# Fitting a nanobody to a phage Gene 85 protein

The target is Gene 85 protein from Caudoviricetes, the tailed bacteriophages. The binder is a nanobody, which meets its target mainly through three loops, CDR1, CDR2 and CDR3.

Target, Gene 85 protein: MTEELVNHLFEAIVVENVKRANANMAEPYNHSVYKFHEDRIDRLVTTLADGNEALRDQFYEALFDITWDGVAWAKKVFAEISRDIAEG

Starting nanobody: EVQLVESGGGLVQAGDSLRLSCTASGRTSDIRVMAWFRQAPGKEREFVSVISLSSGKADYADSVRGRFSISADSAKNTVYLQMNSLKPEDTAVYYCAVAKFIPFLLERFVHSVDHWGQGTQVTVSS

Backbone model:
């Protein structure tokens, strides 16, 4: 698998993870939409790893790190925006 | 199929410590995070703590932060919850949980859990 194809498939996984996060935060909450994106991520990761368990582990760890760091960043940004509105 | 076996629950007095453990077995290749939840009588099951098996990054519910500590032995697919300074309000059935994904809103983490344990009772008397 070429480096370019791997990067493209990983970008698709990252985009899907953003959709999963948005579905998780949505009001009203729709679990079917959230689960749809979970399942799509799993299918993409499985395809990209192509039976390589170590590579599959690396993709899921990257997704965890992106989600962890992204949540922390979003909380910081939302706190700043909320403070600005209240003061504004 | 994944099986989760919890242990370490019991009856203790307020201020005591207790350590829970949970081991995952079976088809463990999809386990990325392990977590603890708890359910008190008449309440919904709530998130307690989560740890990544590969990175060791951990997070906690605000109600237990500073009192509880989560750790893992990823080689054994085992997670521990050290519970210090226990209070009567910590009384609950504690559930081990495993997942591939962690959500943005931890209070909605229950929807990302792939497998649950049977639970272990923790009772804290005053």

Residues are numbered sequentially along each chain, not by an antibody scheme. Every structure and ranking here was computed by a prediction model; none was measured at the bench.

## The site and the starting contacts

The target's site is mostly helical. One stretch runs from R20 to M25, another from H31 to D42, and a third from R56 to D69, with A26, E27 and Y29 in a connecting loop. Greasy and aromatic residues (I41, Y60, L63, F64, W68) sit among acidic ones (E38, D42, E61, D65, D69), while R20 and R56 add positive charge.

In the starting model, D30 and R32 of CDR1 paired with the target's R56 and D57. In CDR2, S52 touched F64, S54 hydrogen-bonded to E61, and K57 formed a salt bridge with D65. CDR3 supplied the rest: K100 near D42, F101 among R20, E38, I41 and Y60, I102 against F64, T67 and W68, and F104, L105 and R108 around N24 to E27.

## CDR3 beside R20 and M25

The first candidate joined two CDR3 mutations, F101K/L105V, and ranked far lower than the template. F101 had rested on R20, E38, I41 and Y60, and L105 on M25, with a backbone hydrogen bond to N24. The model could not place either replacement with confidence. Lysine gives up an aromatic ring for a charge, which may have hurt, but the pair cannot be separated here.

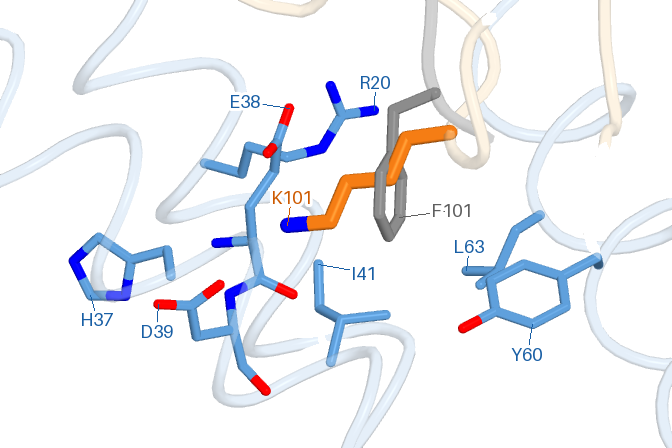
Close-up of F101K laid onto the earlier design's pose, near R20, E38, I41, Y60 and L63 (old side chain gray, new one orange, target residues blue). These views use one predicted model apiece and draw its polar contacts as dashes; a bond that most other predictions lack is treated as absent in the text.

L105K was then tried alone on the same template, and its predicted affinity was essentially unchanged. K105 kept the backbone hydrogen bond to N24 and the contact with M25, and added a salt bridge to the target's E27. Nearby, F104 lost its contact with M25. The new charge pairing brought no net gain, and the contacts do not say why. L105 stayed.

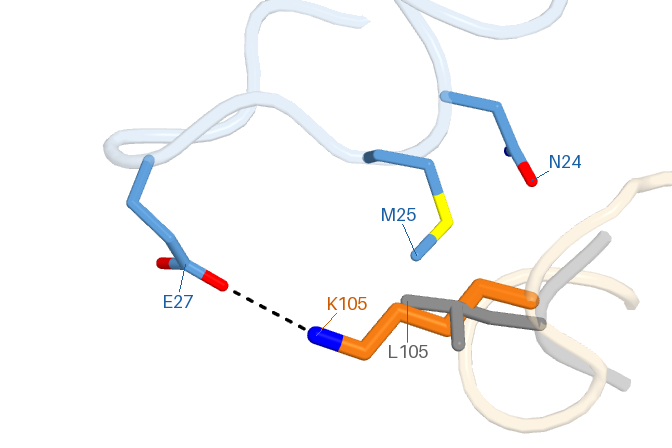
Close-up of L105K, with N24, M25 and E27 of the target.

F101N, another single mutation, was inferior to the template by the score. The aromatic ring had reached four target residues; N101 made only marginal contact with R20 and L63. Asparagine is smaller and more polar, so it probably filled this partly greasy spot poorly.

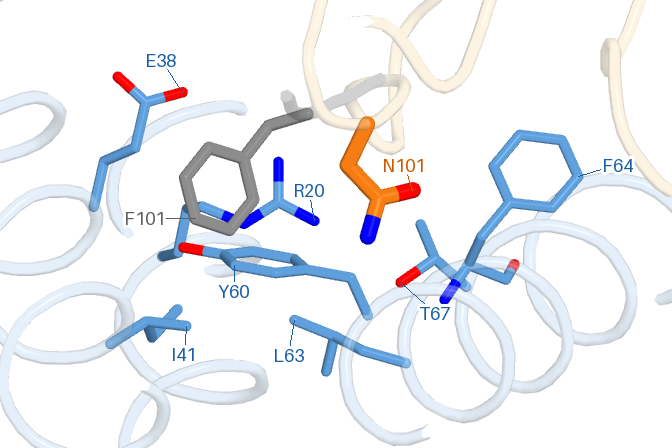
Close-up of F101N, with R20, E38, I41, Y60 and L63 of the target.

## CDR2 and the middle of CDR3

S52R, in CDR2, ranked higher than the template and was carried forward. S52 had touched only F64. R52 lay against E61, F64 and W68 and formed salt bridges with E61 and D65. A long, positively charged side chain plausibly suits a spot with two acids beside aromatic residues.

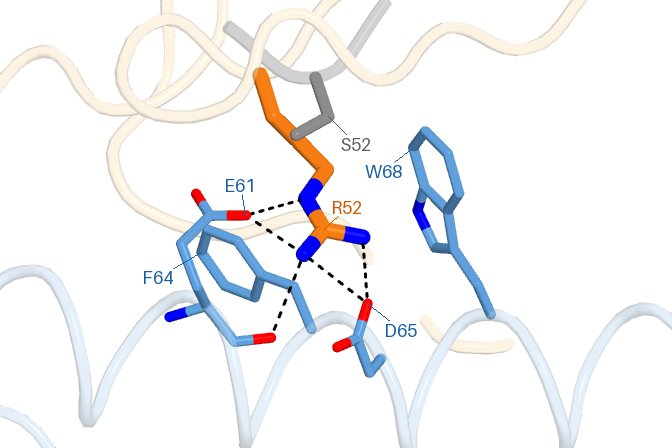
Close-up of S52R, with E61, F64, D65 and W68 of the target.

F104I/L106R changed two CDR3 positions in that new template. The predicted affinity rose, and both mutations were kept. F104 had contacted R20, A21, N24, M25 and T67 and made a backbone hydrogen bond to N24; I104 retained only R20, A21 and N24. L106 had touched V71, whereas R106 had no steady partner on the target. Elsewhere, K57 gained a salt bridge with D69 and F101 gained contact with F64. The direct contacts shrank, so they do not account for the improvement, nor do they show which mutation mattered.

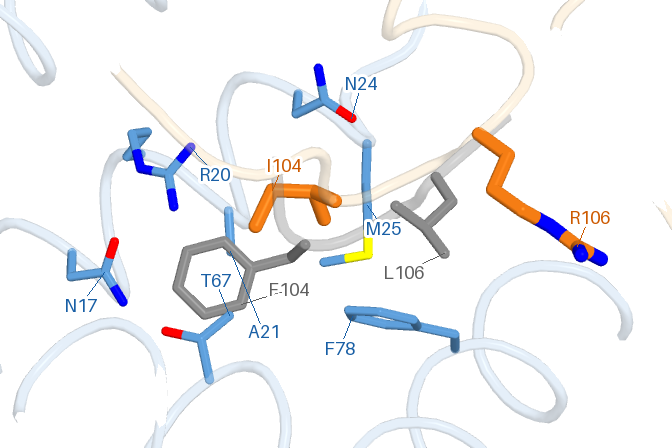
Close-up of F104I/L106R, with R20, A21, N24, M25 and T67 of the target.

D59M, at the edge of CDR2, was computed to be unfavorable, and the template stayed as it was. Both the aspartate and the methionine rested on the target's W68. The one listed loss was elsewhere: a backbone hydrogen bond from H111 to H31. The contacts at position 59 itself leave the drop unexplained.

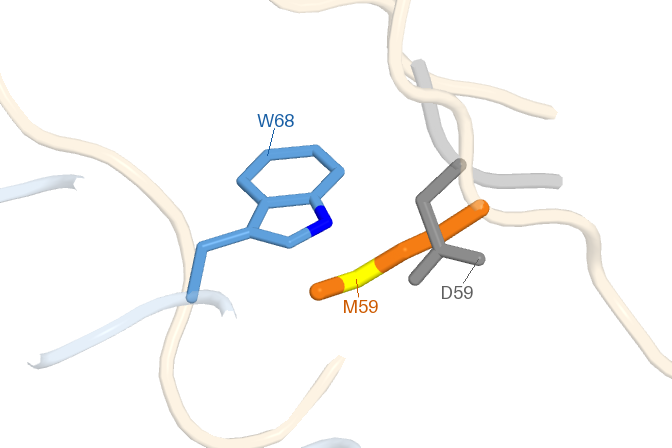
Close-up of D59M, with W68 of the target.

I102P, in CDR3, was superior by the score and became part of the template. I102 had contacted F64, T67 and W68; P102 kept F64 and T67, exchanged W68 for R20 and L63, and preserved the backbone hydrogen bond to R20. K57 lost its salt bridge with D65, though its pairing with D69 remained. Proline is compact and nonpolar, which may suit this crowded, largely greasy patch.

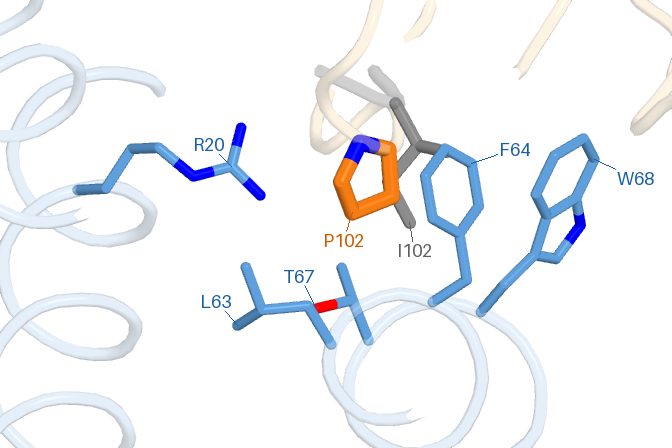
Close-up of I102P, with R20, L63, F64, T67 and W68 of the target.

I51M, in CDR2, left the ranking about where it was, and I51 was retained. Isoleucine had only a marginal contact with W68, and so did methionine. Swapping one nonpolar side chain for another at the rim of the site would be expected to matter little.

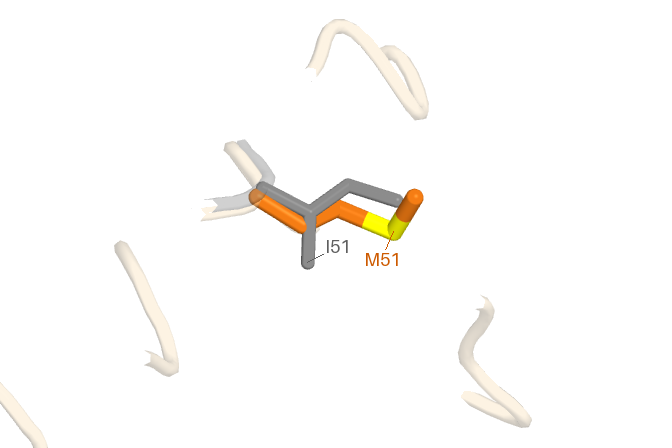
Close-up of I51M, where no target residue lies near enough to be drawn.

## CDR3 from position 100 to 108

K100W ranked far lower than the template. K100 had sat against D42 and Y60, with its charge uncomfortably close to the target's R56. W100 left that group and made only a slight contact with F64, while S112 lost a hydrogen bond to E38. Tryptophan removes the like charge, but it also removes the positive charge facing D42, a likely cost.

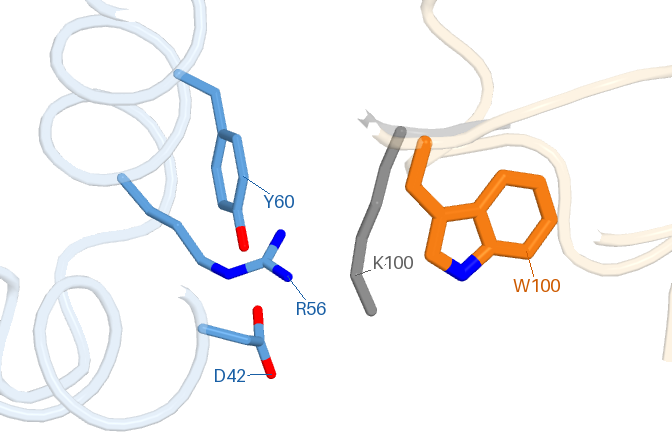
Close-up of K100W, with D42, R56 and Y60 of the target.

P102Y/P103N altered two neighboring residues, and the predicted affinity fell sharply. Y102 kept the backbone hydrogen bond to R20 and the contacts with F64 and T67, regaining W68 but losing L63. P103 had rested on W68; N103 turned to R20, N24 and Y34, with hydrogen bonds to R20 and Y34. New hydrogen bonds did not rescue the candidate, and blame cannot be divided between the two mutations.

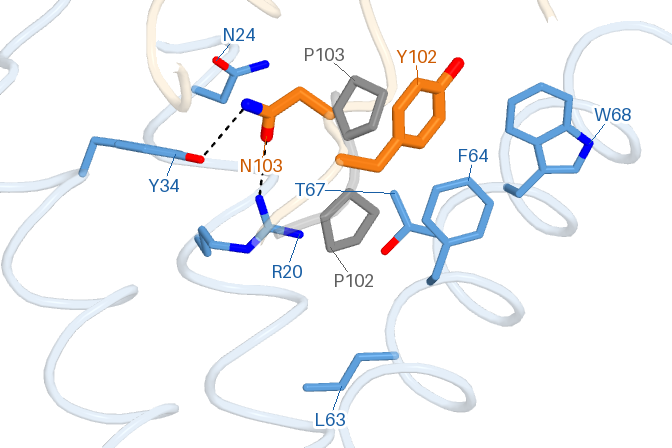
Close-up of P102Y/P103N, with R20, N24, Y34, L63, F64, T67 and W68 of the target.

V50L/R108E paired a CDR2 mutation with one in CDR3; it too was far inferior by the score. L50 still contacted W68 and added F64. R108 had paired with E27, hydrogen-bonded to the backbone of N24 and A26, and touched Y29, but E108 kept only faint contact with N24 and M25. Reversing the charge opposite E27 is the likelier problem, although V50L was not tested alone.

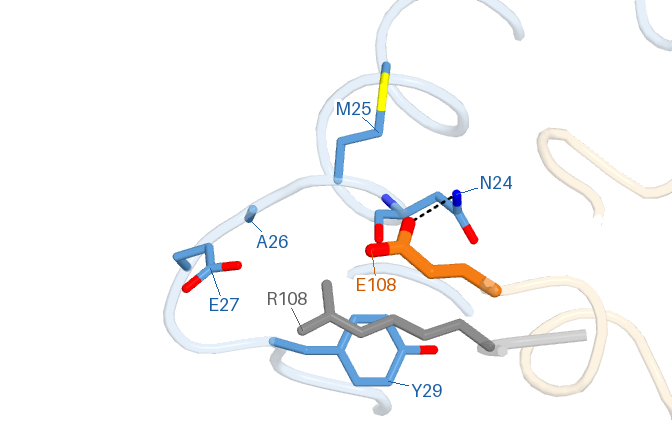
Close-up of R108E, with N24, M25, A26, E27 and Y29 of the target.

F101N returned, this time on the improved template, and again ranked lower. F101 now touched R20, E38, I41, Y60 and L63. N101 kept R20 and E38, gaining a hydrogen bond to E38, but lost the other three. L105 also lost its backbone hydrogen bond to N24. As before, a small polar side chain seems a poor substitute for the ring.

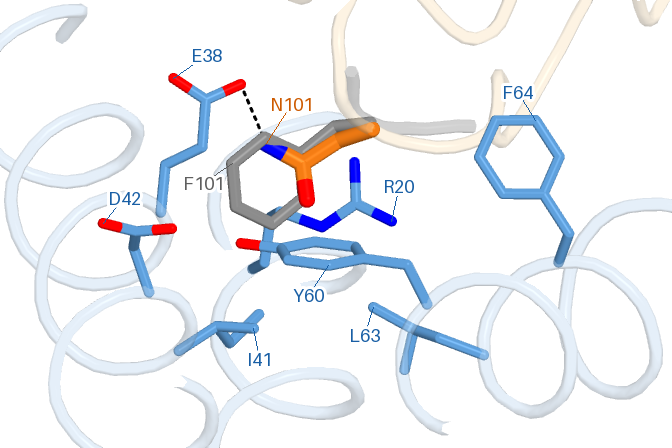
Close-up of F101N in the updated template, with R20, E38, I41, Y60 and L63 of the target.

## CDR2 and position 101 together

K57F, in CDR2, was computed to be unfavorable. K57 had lain against W68 and formed a salt bridge with D69. F57 kept the tryptophan contact and lost the salt bridge. An aromatic pair might sound attractive, but here the missing positive charge probably counted for more.

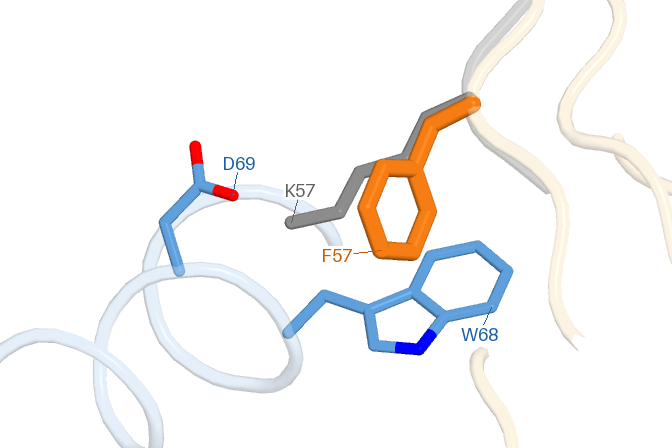
Close-up of K57F, with W68 and D69 of the target.

S54N/F101K combined a CDR2 mutation with one in CDR3 and ranked far below the template. N54 preserved the hydrogen bond to E61. K101 contacted E38 and D42 but gave up R20, I41, Y60 and L63. The whole pose shifted, and D30 lost its salt bridge with R56. Losing the ring at 101 may have contributed, but the mutations were tested only as a pair.

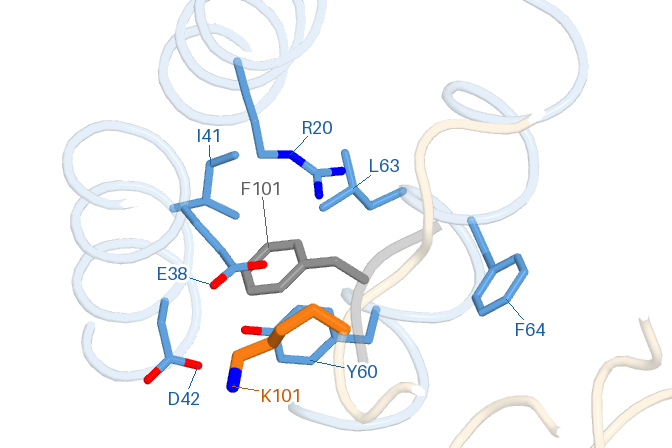
Close-up of F101K in the updated template, with R20, E38, I41, D42, Y60 and L63 of the target.

R52F/F101Y also spanned CDR2 and CDR3, and its predicted affinity dropped steeply. R52 had formed salt bridges with E61, D65 and D69; F52 merely touched E61 and F64. Y101 kept E38 and Y60 and gained D42, but lost R20, I41 and L63. Again the pose moved and the D30 pairing with R56 disappeared. Phenylalanine cannot replace arginine's charge, a plausible part of the cost, though the share due to Y101 is unknown.

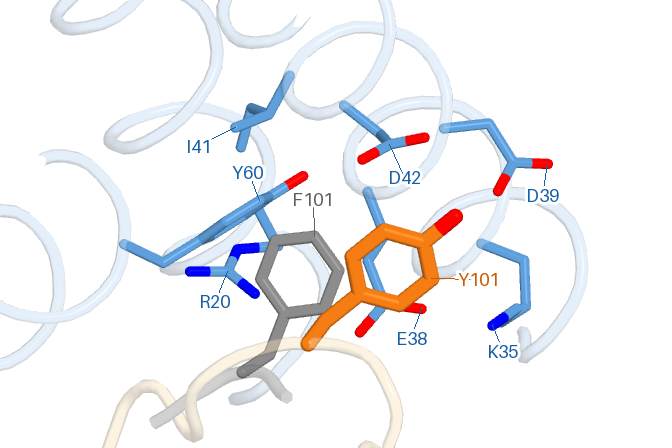
Close-up of F101Y, with R20, E38, I41, D42 and Y60 of the target.

F101W, made alone, was far inferior to the template by the score. W101 still touched R20, I41, Y60 and L63 and hydrogen-bonded to E38. Around it, however, P102 lost its backbone hydrogen bond to R20, and R52 lost contact with W68. Tryptophan's larger ring may have disturbed its neighbors, but the contacts only partly explain so large a fall.

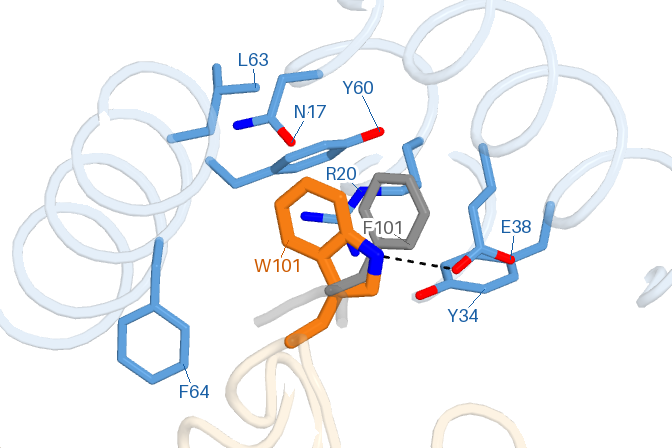
Close-up of F101W, with R20, E38, Y60 and L63 of the target.

## The D42, F64 and E61 contacts

K100H ranked higher than the template and was carried forward. K100 had touched D42 and Y60 with its charge close to R56. H100 kept both contacts, added a hydrogen bond to D42, and no longer placed a like charge beside R56. R32 also gained a salt bridge with E61. Histidine usually carries less positive charge than lysine, which may ease the conflict with R56 while still suiting D42.

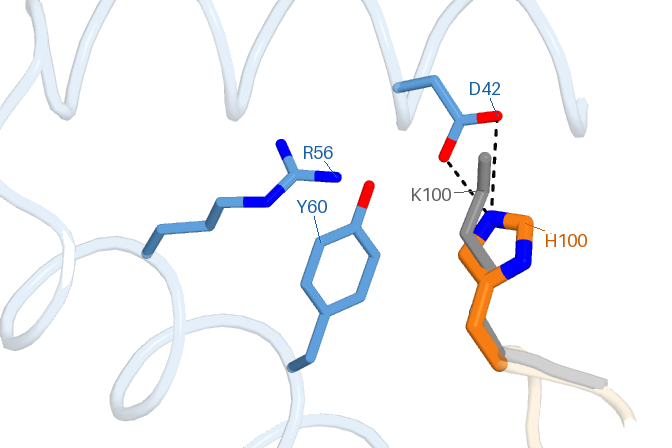
Close-up of K100H, with D42, R56 and Y60 of the target.

P102S lowered the predicted affinity, so P102 remained. S102 still contacted F64 and T67, but lost R20, L63 and the backbone hydrogen bond to R20. Serine is small and polar, probably a weaker match for this mostly greasy patch.

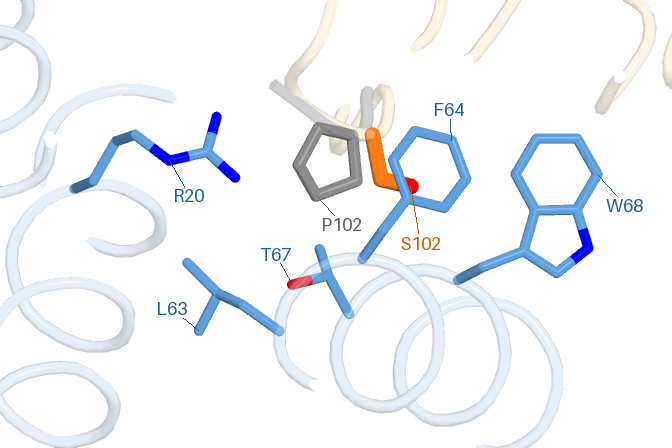
Close-up of P102S, with R20, L63, F64 and T67 of the target.

R52N was much less favorable by the score, and the template stood. R52 had formed salt bridges with E61 and D65, hydrogen-bonded to the backbone of E61, and rested on F64 and W68. N52 retained only F64. Asparagine is shorter and uncharged, so it likely could not replace those links.

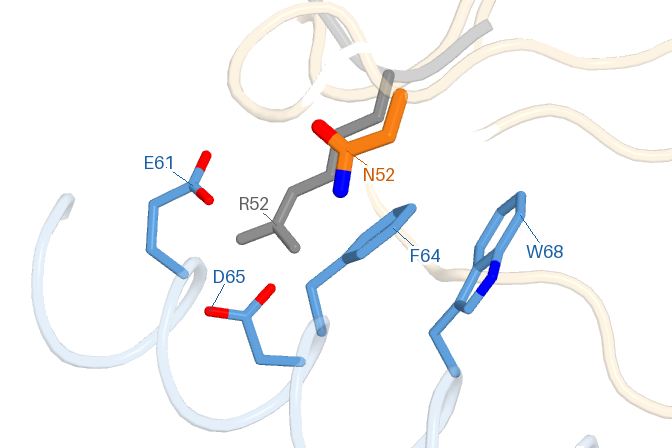
Close-up of R52N, with E61, F64, D65 and W68 of the target.

## The final design

The overall best design carried S52R, I102P, F104I, L106R and K100H, and ranked far higher than the starting nanobody. Its predicted interface was confident, but whether it binds in reality is unknown.

Final nanobody: EVQLVESGGGLVQAGDSLRLSCTASGRTSDIRVMAWFRQAPGKEREFVSVIRLSSGKADYADSVRGRFSISADSAKNTVYLQMNSLKPEDTAVYYCAVAHFPPILRERFVHSVDHWGQGTQVTVSS

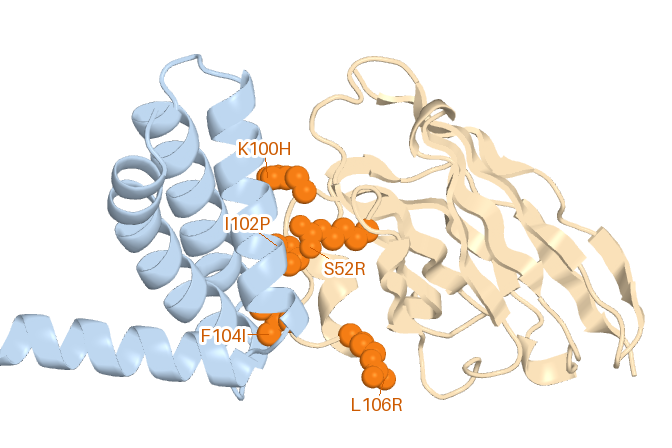
The whole final complex, with the target pale blue, the binder pale orange, and side chains that differ from the start shown as orange spheres.

## What this target wants from a binder

The predictions favor a phenylalanine at binder position 101, among R20, E38, I41, Y60 and L63. Asparagine and tryptophan each ranked lower alone; lysine and tyrosine did so only alongside other mutations. Reaching many of the same residues was not enough.

At position 52, they favor a long, positive side chain facing E61 and D65 beside F64 and W68. Serine and asparagine did worse, as did phenylalanine in a pair. Lysine at 57, near D69 and W68, follows similar logic, and phenylalanine there gave up the charge.

Position 100 appears to need a side chain that suits D42 without crowding R56 with charge: histidine outranked lysine, and tryptophan fell far behind. At 102, compact, nonpolar proline outranked isoleucine and serine; tyrosine was tried only together with a change at 103.

Arginine at 108 fits the acidic E27 and the nearby backbone, and a reversed charge there looks risky, though it was tested only in a pair. Position 105 tolerated lysine, and 51 tolerated methionine. Aspartate at 59 is best kept, for reasons the contacts do not reveal. The benefit of I104 with R106 belongs to the pair until each is tested alone.